# A nanobody against the helical face of an SCP2 domain

A surface that mixes charged and oily side chains poses a double problem: a binder must cover the nonpolar patches without burying charges that have no partner. Here that surface was a largely helical site on an SCP2 domain-containing protein from *Candidatus* Hakubella thermalkaliphila, and the binder was a nanobody (VHH). Every structure and outcome below was computed from models of the interface, not measured.

Target sequence: MTYAYGTAEWEKAYLEMVEKRLATVARPYILGSPEWVATYEKMIQESQEYKEAAKGWEGTVVIHIMANPALGLPEDSYLLLDLWHGECRSVRLVPREVGVKADYILSGELERWEAVTSGALNVTKAMMQGKIKLKGSLAKIVRYVKASTLLTEIATHIETRHLSQLSDEEREQYRKELNELKAEFGF

Starting nanobody: QVQLVETGGGLVQAGGSLRLSCAASGSTFSFYTMGWFRQAPGKEREFVATIGSILGSTYYADSVKGRFTISRDNGKNMVYLQMHSLKPEDTAIYYCAASLGYARDREELYDYWGQGTQVTVSS

Structure prediction before any mutation:
Amino acid sequence: MTYAYGTAEWEKAYLEMVEKRLATVARPYILGSPEWVATYEKMIQESQEYKEAAKGWEGTVVIHIMANPALGLPEDSYLLLDLWHGECRSVRLVPREVGVKADYILSGELERWEAVTSGALNVTKAMMQGKIKLKGSLAKIVRYVKASTLLTEIATHIETRHLSQLSDEEREQYRKELNELKAEFGF
Amino acid sequence: QVQLVETGGGLVQAGGSLRLSCAASGSTFSFYTMGWFRQAPGKEREFVATIGSILGSTYYADSVKGRFTISRDNGKNMVYLQMHSLKPEDTAIYYCAASLGYARDREELYDYWGQGTQVTVSS
Repeated sequence: MTYAYGTAEWEKAYLEMVEKRLATVARPYILGSPEWVATYEKMIQESQEYKEAAKGWEGTVVIHIMANPALGLPEDSYLLLDLWHGECRSVRLVPREVGVKADYILSGELERWEAVTSGALNVTKAMMQGKIKLKGSLAKIVRYVKASTLLTEIATHIETRHLSQLSDEEREQYRKELNELKAEFGF
Repeated sequence: QVQLVETGGGLVQAGGSLRLSCAASGSTFSFYTMGWFRQAPGKEREFVATIGSILGSTYYADSVKGRFTISRDNGKNMVYLQMHSLKPEDTAIYYCAASLGYARDREELYDYWGQGTQVTVSS
């Protein structure tokens, strides 16, 4: 890895990479891409409804998207939501060794997360049905179901392109881009 | 990166109106959180207003609520501060600021700043 997670250099390089991609990548954004994650972060941070619903929340949340090489996701992806007392301090793509240490980890296949972002699957219900696996307290997630619902609703409003919608050529190009990002950032 | 240039400052009588403009350069303007700050002579710079990039959520300092309106036009790379019912205490240099990250009213989180435009409100 060119940059070590948790350093000022990693953070600066990450934000520069996001800015560069936002300048060159057209909407709709691929689910879980750096530009998608940056949009998600901004929308959570701008949501007064989320801030109010989550005012008592303590703990980091990871969205764990399981690898699907055939669809262009060669390795597991970890989106770390740094949430505290109604604030979203950041959302980042992070290395596996960082993502597995989050206070709450929601794990699912890529197709499950595509269903969530299309509005076809409710995350809280999916956790209760075992369609999305939870590490962490289910009781606390249920207690904050309004906040969880708002996070899902925000995701459905992002102009999103799913990996399942890409041509084979587009998937191969994106896979190369993800491999380059892993070499630089570890994720 | 973004470069910011403020215009529209000037001398206005109390009770009057003025519209400040902030022209931004750069290909990612539509993703920046934008803010206005001001600094009166001998005082610390203070927050005035902010506008989000995606939802366009706005937030105002209590001293300007109901009198000032922040807006943006992403197609023209412009941010505006429409000021009404101006008071002598609104006299200050007004600065446009931008942040790619979370910033709201926290001055230290804005990465890019214009050179400012003077607003003088006479009584």

Residues are numbered sequentially along each chain, not by an antibody scheme. All edits were made in the nanobody, and each design was compared with the template, the best design up to that point.

## CDR1 and CDR2 against the helices

Design 1 carried Thr28→Ser in CDR1, and computed binding stayed about level. Threonine had rested against the target's Leu22 and Ala23, whereas serine, one methyl group smaller, hydrogen-bonded to the backbone of target Glu19. A small nonpolar contact had apparently been traded for a polar one of similar worth. The template kept threonine.

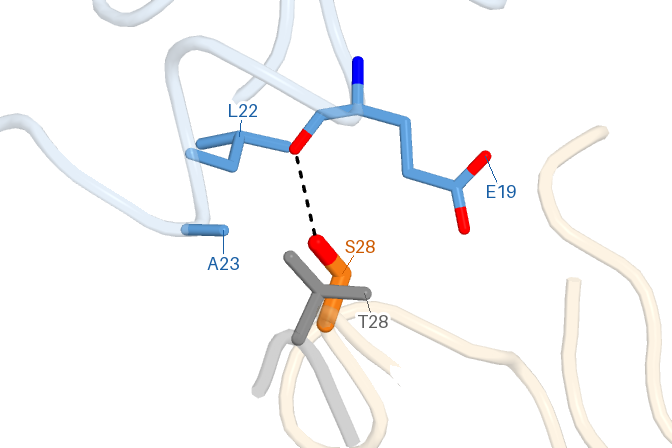
Thr28→Ser beside target Glu19, Leu22 and Ala23, with the old side chain gray, the new one orange and target residues blue. In every panel, a dashed line is a polar contact in that particular model; the text goes by what most predictions agree on, which may be fewer bonds.

Design 2 combined Thr28→Ser with Thr33→Met in CDR1 and Gly52→His and Ser57→Ala in CDR2, and was a poorer predicted binder. It could not be placed reliably on the target. Thr33 had hydrogen-bonded to target Lys42, and Ser57 to the backbone of target Glu46; neither replacement offered a hydroxyl. Histidine also added bulk near Glu46. No single edit could be blamed, although Ser28 alone had been tolerated.

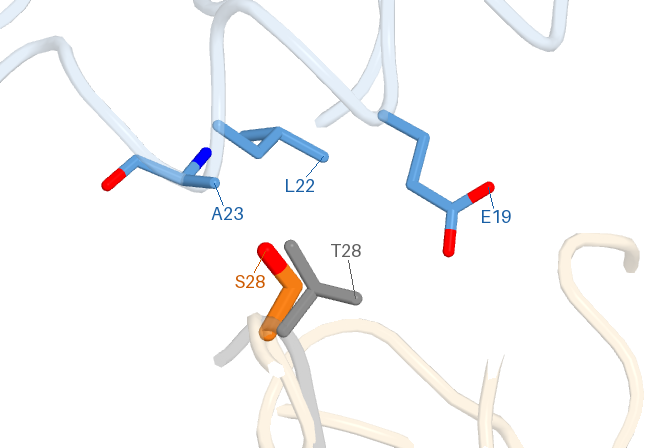
Thr28→Ser near target Glu19, Leu22 and Ala23, with the variant laid onto the template's pose.

In design 3, Leu55→Tyr was predicted to destabilize the complex. This CDR2 leucine had lain against the target's Met43 and Glu46, its backbone hydrogen-bonded to the latter. The variant's position was uncertain, but a rigid phenol ring may have fitted that space badly.

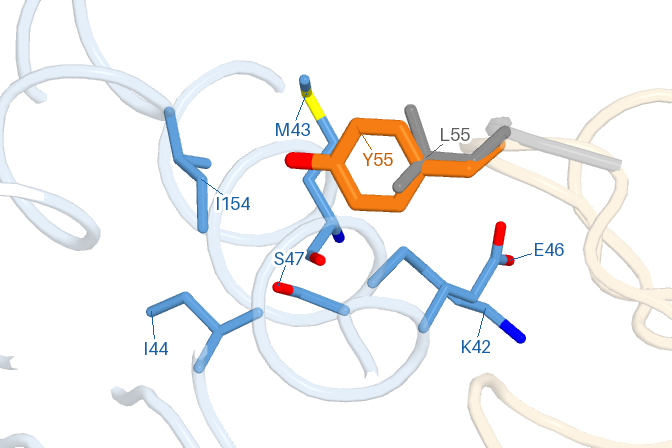
Leu55→Tyr among target Met43, Glu46 and Ser47, overlaid on the template's pose.

Computed binding went down with Ser53→Phe, design 4, which had no dependable binding geometry. Serine's backbone had hydrogen-bonded to target Glu46. Phenylalanine has the same backbone groups, so crowding or the missing hydroxyl was the likelier cause.

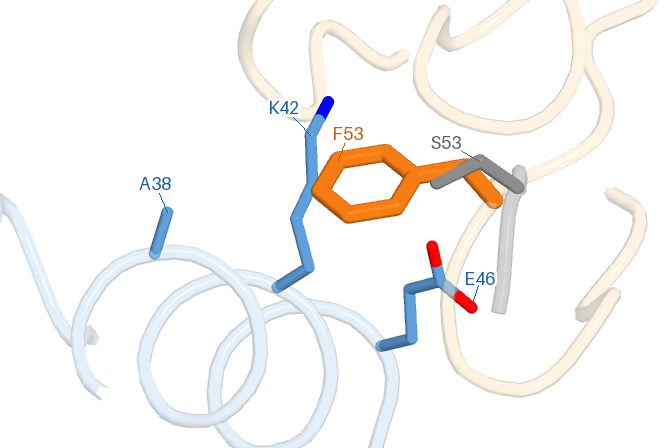
Ser53→Phe near target Ala38, Lys42 and Glu46, superimposed on the template's pose.

## Rings and aliphatic side chains across the loops

Design 5, Tyr102→Gln in CDR3, was a poorer predicted binder. Tyrosine had leaned on target Gln45 and hydrogen-bonded to target Glu87. Glutamine can form hydrogen bonds but lacks a broad, flat face, which may explain why the model settled on no clear arrangement.

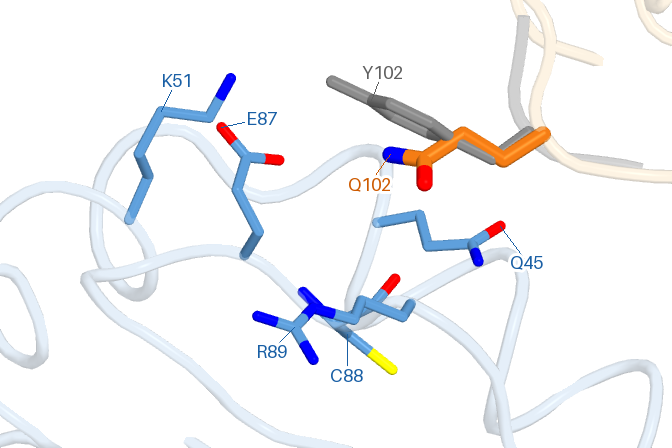
Tyr102→Gln beside target Gln45, Lys51 and Glu87.

With Leu55→Pro in design 6, computed binding fell and the docking became doubtful. Proline has no backbone NH and restricts a loop's shape, so it plausibly disrupted the backbone hydrogen bond to target Glu46, besides offering less reach toward target Met43.

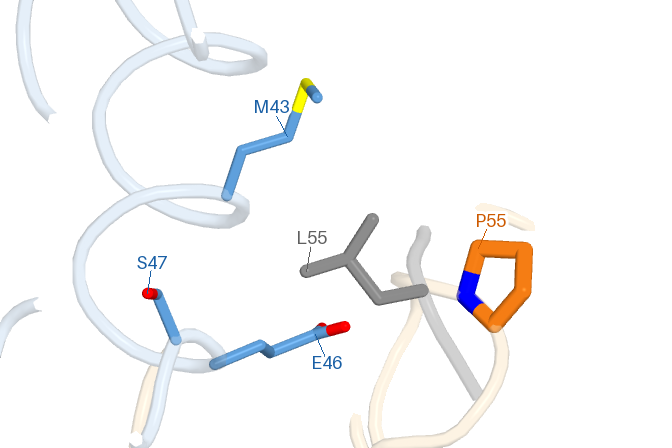
Leu55→Pro near target Met43, Glu46 and Ser47, laid onto the template's pose.

Design 7 joined Tyr32→Ser in CDR1 to Gly101→Pro, Tyr102→Ser and Tyr112→Leu in CDR3. The set was predicted to destabilize the complex, and its orientation was unresolved. It removed the tyrosines that had hydrogen-bonded to target Glu19 and Glu87, and altered positions that had grazed target Lys42 and Glu19. These effects could not be separated.

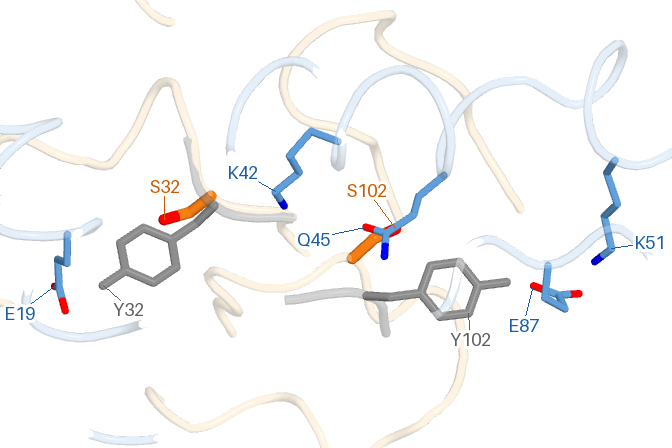
Tyr102→Ser and Tyr32→Ser with target Glu19, Lys42, Gln45 and Glu87.

Tyr32→Asn alone made design 8 a poorer predicted binder, with no trustworthy placement. Asparagine can donate a hydrogen bond, but it was probably too short to replace the one from tyrosine's hydroxyl to target Glu19.

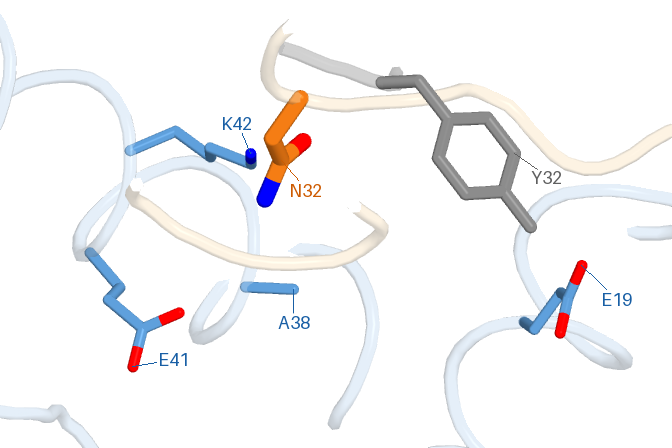
Tyr32→Asn near target Glu19, Glu41 and Lys42, overlaid on the template's pose.

Design 9 introduced Phe31→Pro in CDR1, and computed binding went down. The phenyl ring had nestled among the target's Leu22, Ala38, Thr39 and Lys42, bridging separate helical segments. Although the variant's geometry was unclear, proline could hardly have filled that space and may also have bent the loop.

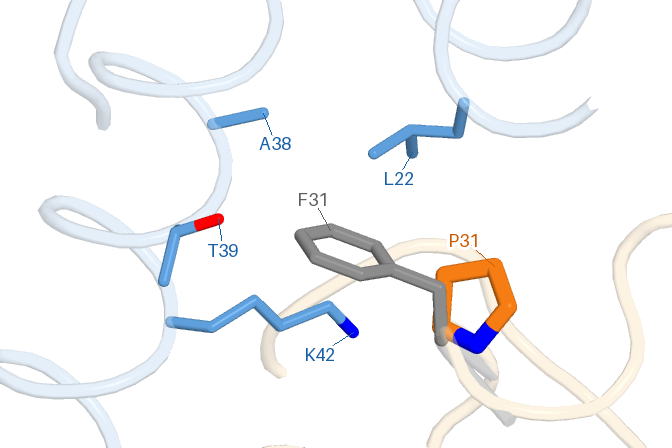
Phe31→Pro among target Leu22, Ala38, Thr39 and Lys42, set on the template's pose.

Ile54→Lys, the CDR2 edit of design 10, was predicted to destabilize the complex and left the binding mode undefined. Isoleucine had covered target Lys42 and Met43. A positive charge probably suited neither the oily methionine nor the neighboring lysine, even with target Glu46 nearby.

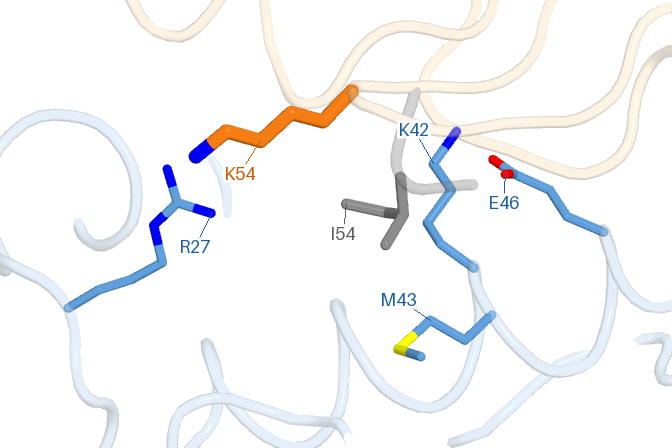
Ile54→Lys near target Arg27, Lys42, Met43 and Glu46, superimposed on the template's pose.

## CDR3 and its neighbors

Design 11, Gly101→Lys in CDR3, was a better predicted binder and became the template. Glycine had only brushed target Lys42, and lysine made similarly faint contact with it and with target Leu15. The clearer changes were next door: binder Leu100 gained contact with Leu15, and binder Tyr102 met target Glu46 while losing its hydrogen bond to target Glu87. The benefit may therefore have come from repositioning the loop.

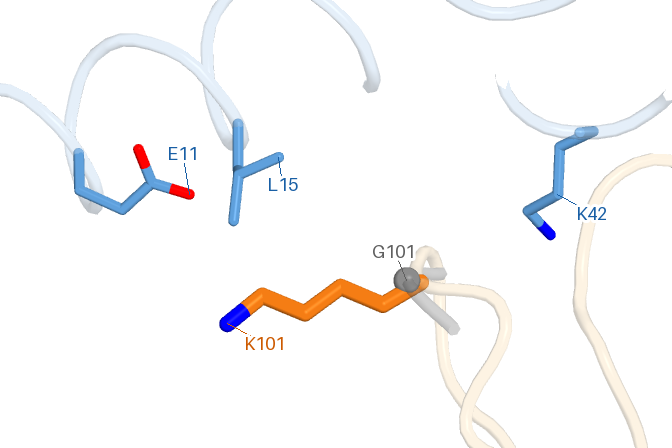
Gly101→Lys beside target Glu11, Leu15 and Lys42.

In design 12, Leu55→Gly and Gly56→Phe in CDR2 accompanied Leu100→Ile and Tyr102→Gln in CDR3. Computed binding dropped sharply, and no credible pose emerged. In the template, the backbones at 55 and 56 had hydrogen-bonded to target Glu46, while Leu100 covered target Leu15 and Glu19. Gln102 had already fared badly alone, but any of the edits could have contributed.

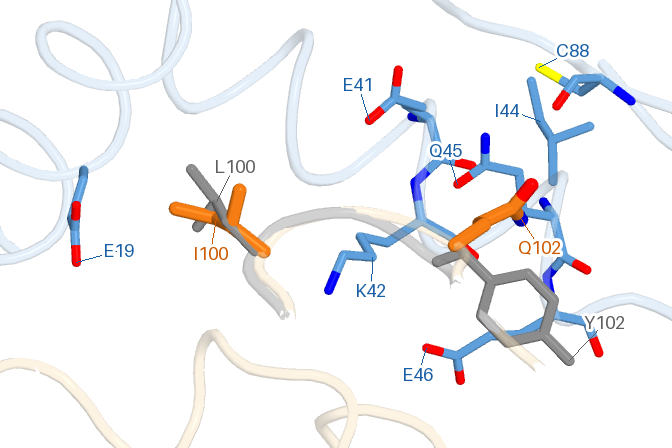
Tyr102→Gln and Leu100→Ile near target Glu19, Lys42, Gln45 and Glu46, laid onto the template's pose.

Arg104→Lys in design 13 left computed binding essentially unchanged, and the template kept arginine. Either side chain put a positive charge from CDR3 close to target Lys51, so any repulsion presumably remained.

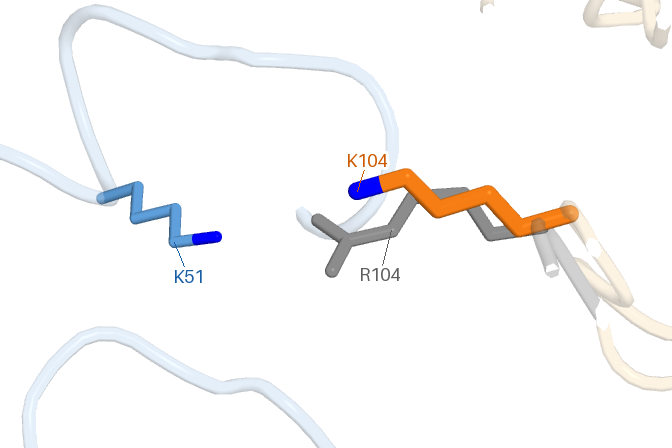
Arg104→Lys beside target Lys51.

Design 14 made the edit Lys101→Arg, which was predicted to stabilize the complex and was carried forward. Where lysine had skimmed target Leu15, arginine lay firmly against it. Binder Ser27 also reached target Ala23, and binder Leu100 reached target Val18. Since the charge was unchanged, arginine's length and flat guanidinium group probably supplied a better contact surface.

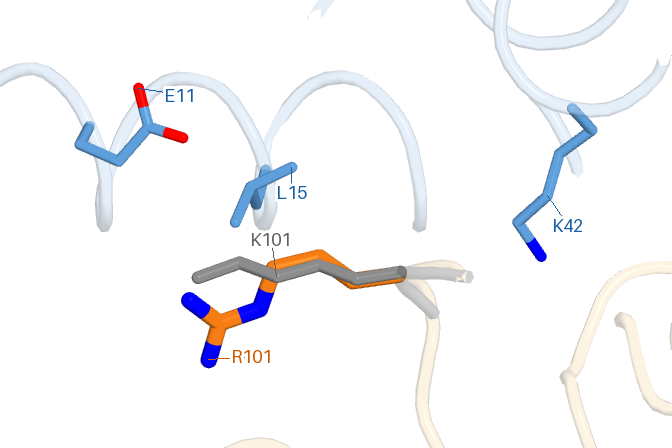
Lys101→Arg with target Glu11, Leu15 and Lys42.

## The loops around target Lys42 and Glu46

Design 15 brought together Ile54→Phe and Ser57→Thr in CDR2 with Ser99→Gly and Ala103→Ser in CDR3. Computed binding went up, and all four entered the template. Phe54 retained isoleucine's contacts and extended to target Thr39, consistent with a nonpolar patch that had room for a ring. Gly99 formed a backbone hydrogen bond to target Lys42, which serine had scarcely touched. Thr57 kept the hydrogen bond to the backbone of target Glu46, and Ser103 found no steady partner.

Some contacts were lost, including those of binder Ser27 with target Ala23, binder Leu55 with target Met43, and the binder's Gly56 backbone with Glu46. The net gain could be credited only to the group.

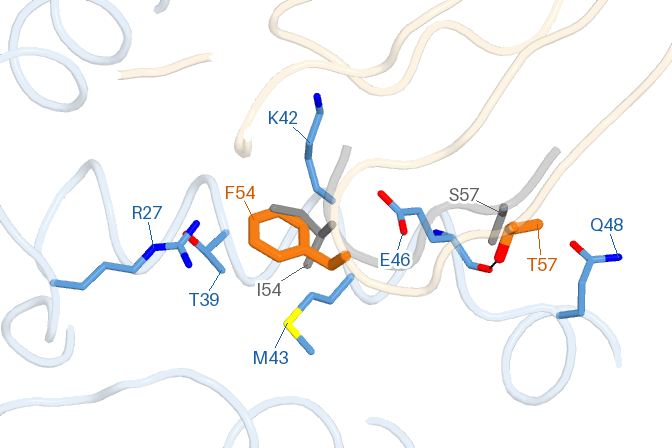
Ile54→Phe and Ser57→Thr among target Thr39, Lys42, Met43 and Glu46.

Gly52→Val made design 16 a far poorer predicted binder, with no reliable placement. Glycine had made only glancing contact with target Glu46, so lost contacts explained little. More likely, CDR2 needed the space or backbone freedom that glycine allows, which would also fit the histidine-containing design 2.

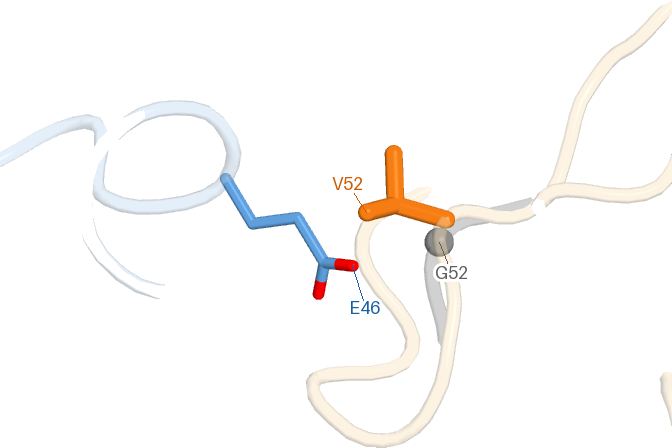
Gly52→Val near target Glu46, overlaid on the template's pose.

In design 17, Tyr102→Val was predicted to destabilize the complex greatly. Valine touched target Lys42 and Gln45, whereas tyrosine had spanned Gln45 and Glu46. Binder Leu100 lost contact with target Glu19, binder Arg101 left target Leu15, and binder Ser53 switched its side-chain hydrogen bond from Lys42 to Glu46. A new bond from binder Ser27 to the backbone of target Ala23 did not compensate. Together with the glutamine result, this suggested that the ring helped seat the whole CDR3 loop.

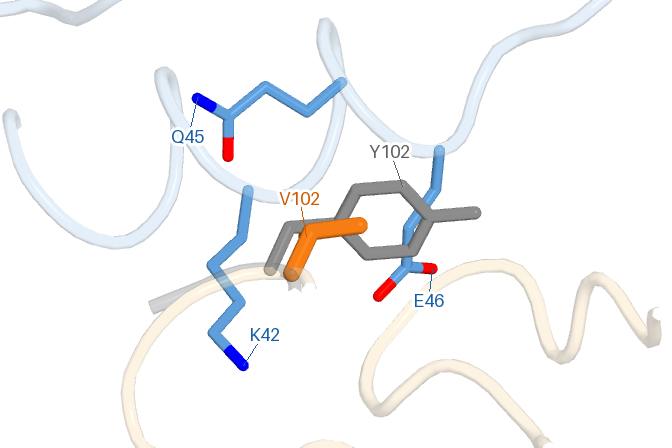
Tyr102→Val beside target Lys42, Gln45 and Glu46.

Design 18 carried Thr33→Ser, Ser53→Asn, Phe54→Gln and Arg101→Lys, across all three loops. Computed binding fell steeply, and the pose was indeterminate. The edits altered Thr33 and Ser53, both hydrogen-bonded to target Lys42, and made position 54 polar. They also removed the arginine that, in this template, lay on target Leu15 and hydrogen-bonded to the backbone of target Arg89, despite the like charge of target Arg92. Their individual shares were unknown.

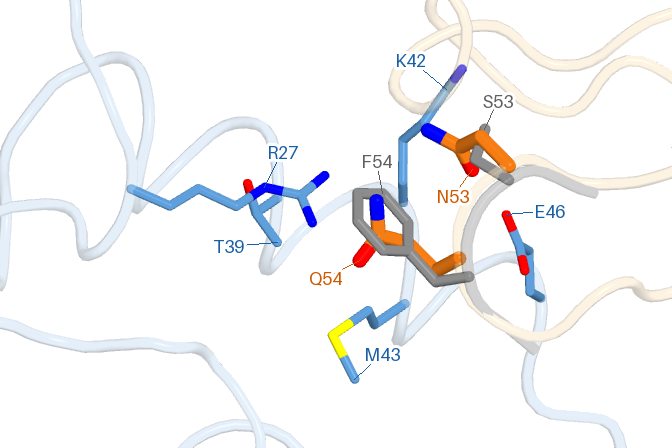
Phe54→Gln and Ser53→Asn near target Thr39, Lys42, Met43 and Glu46, laid onto the template's pose.

## What this target wants from a binder

Design 15 was the best overall, a far better predicted binder than the start, with a confidently modelled interface. It carried Ile54→Phe, Ser57→Thr, Ser99→Gly, Gly101→Arg and Ala103→Ser.

Final nanobody: QVQLVETGGGLVQAGGSLRLSCAASGSTFSFYTMGWFRQAPGKEREFVATIGSFLGTTYYADSVKGRFTISRDNGKNMVYLQMHSLKPEDTAIYYCAAGLRYSRDREELYDYWGQGTQVTVSS

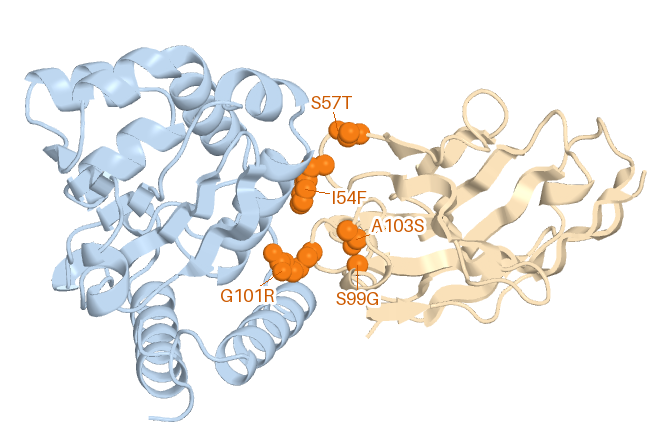
The final complex, with the target pale blue, the binder pale orange and side chains that differ from the start as orange spheres.

The predictions favored surrounding target Lys42 with both nonpolar cover and uncharged hydrogen-bond partners. Binder Phe31 and Phe54 provided the cover, extending to target Leu22, Thr39 and Met43. The hydroxyls of binder Thr33 and Ser53 and the backbone at 31, 99 and 100 provided the partners. Target Glu46 was held mainly by the CDR2 backbone, with glycine preferred at binder position 52, a small polar residue at 53 and leucine at 55.

On the flanks, the models favored binder Tyr32 reaching target Glu19, binder Leu100 and Arg101 against target Leu15, and an aromatic ring at binder position 102 across target Gln45 and Glu46. Binder positions 28 and 104 tolerated conservative edits. The predictions argued against shrinking the aromatics at 31, 32 or 102, adding bulk at 52 or 53, placing a positive charge at 54, or putting proline or tyrosine at 55.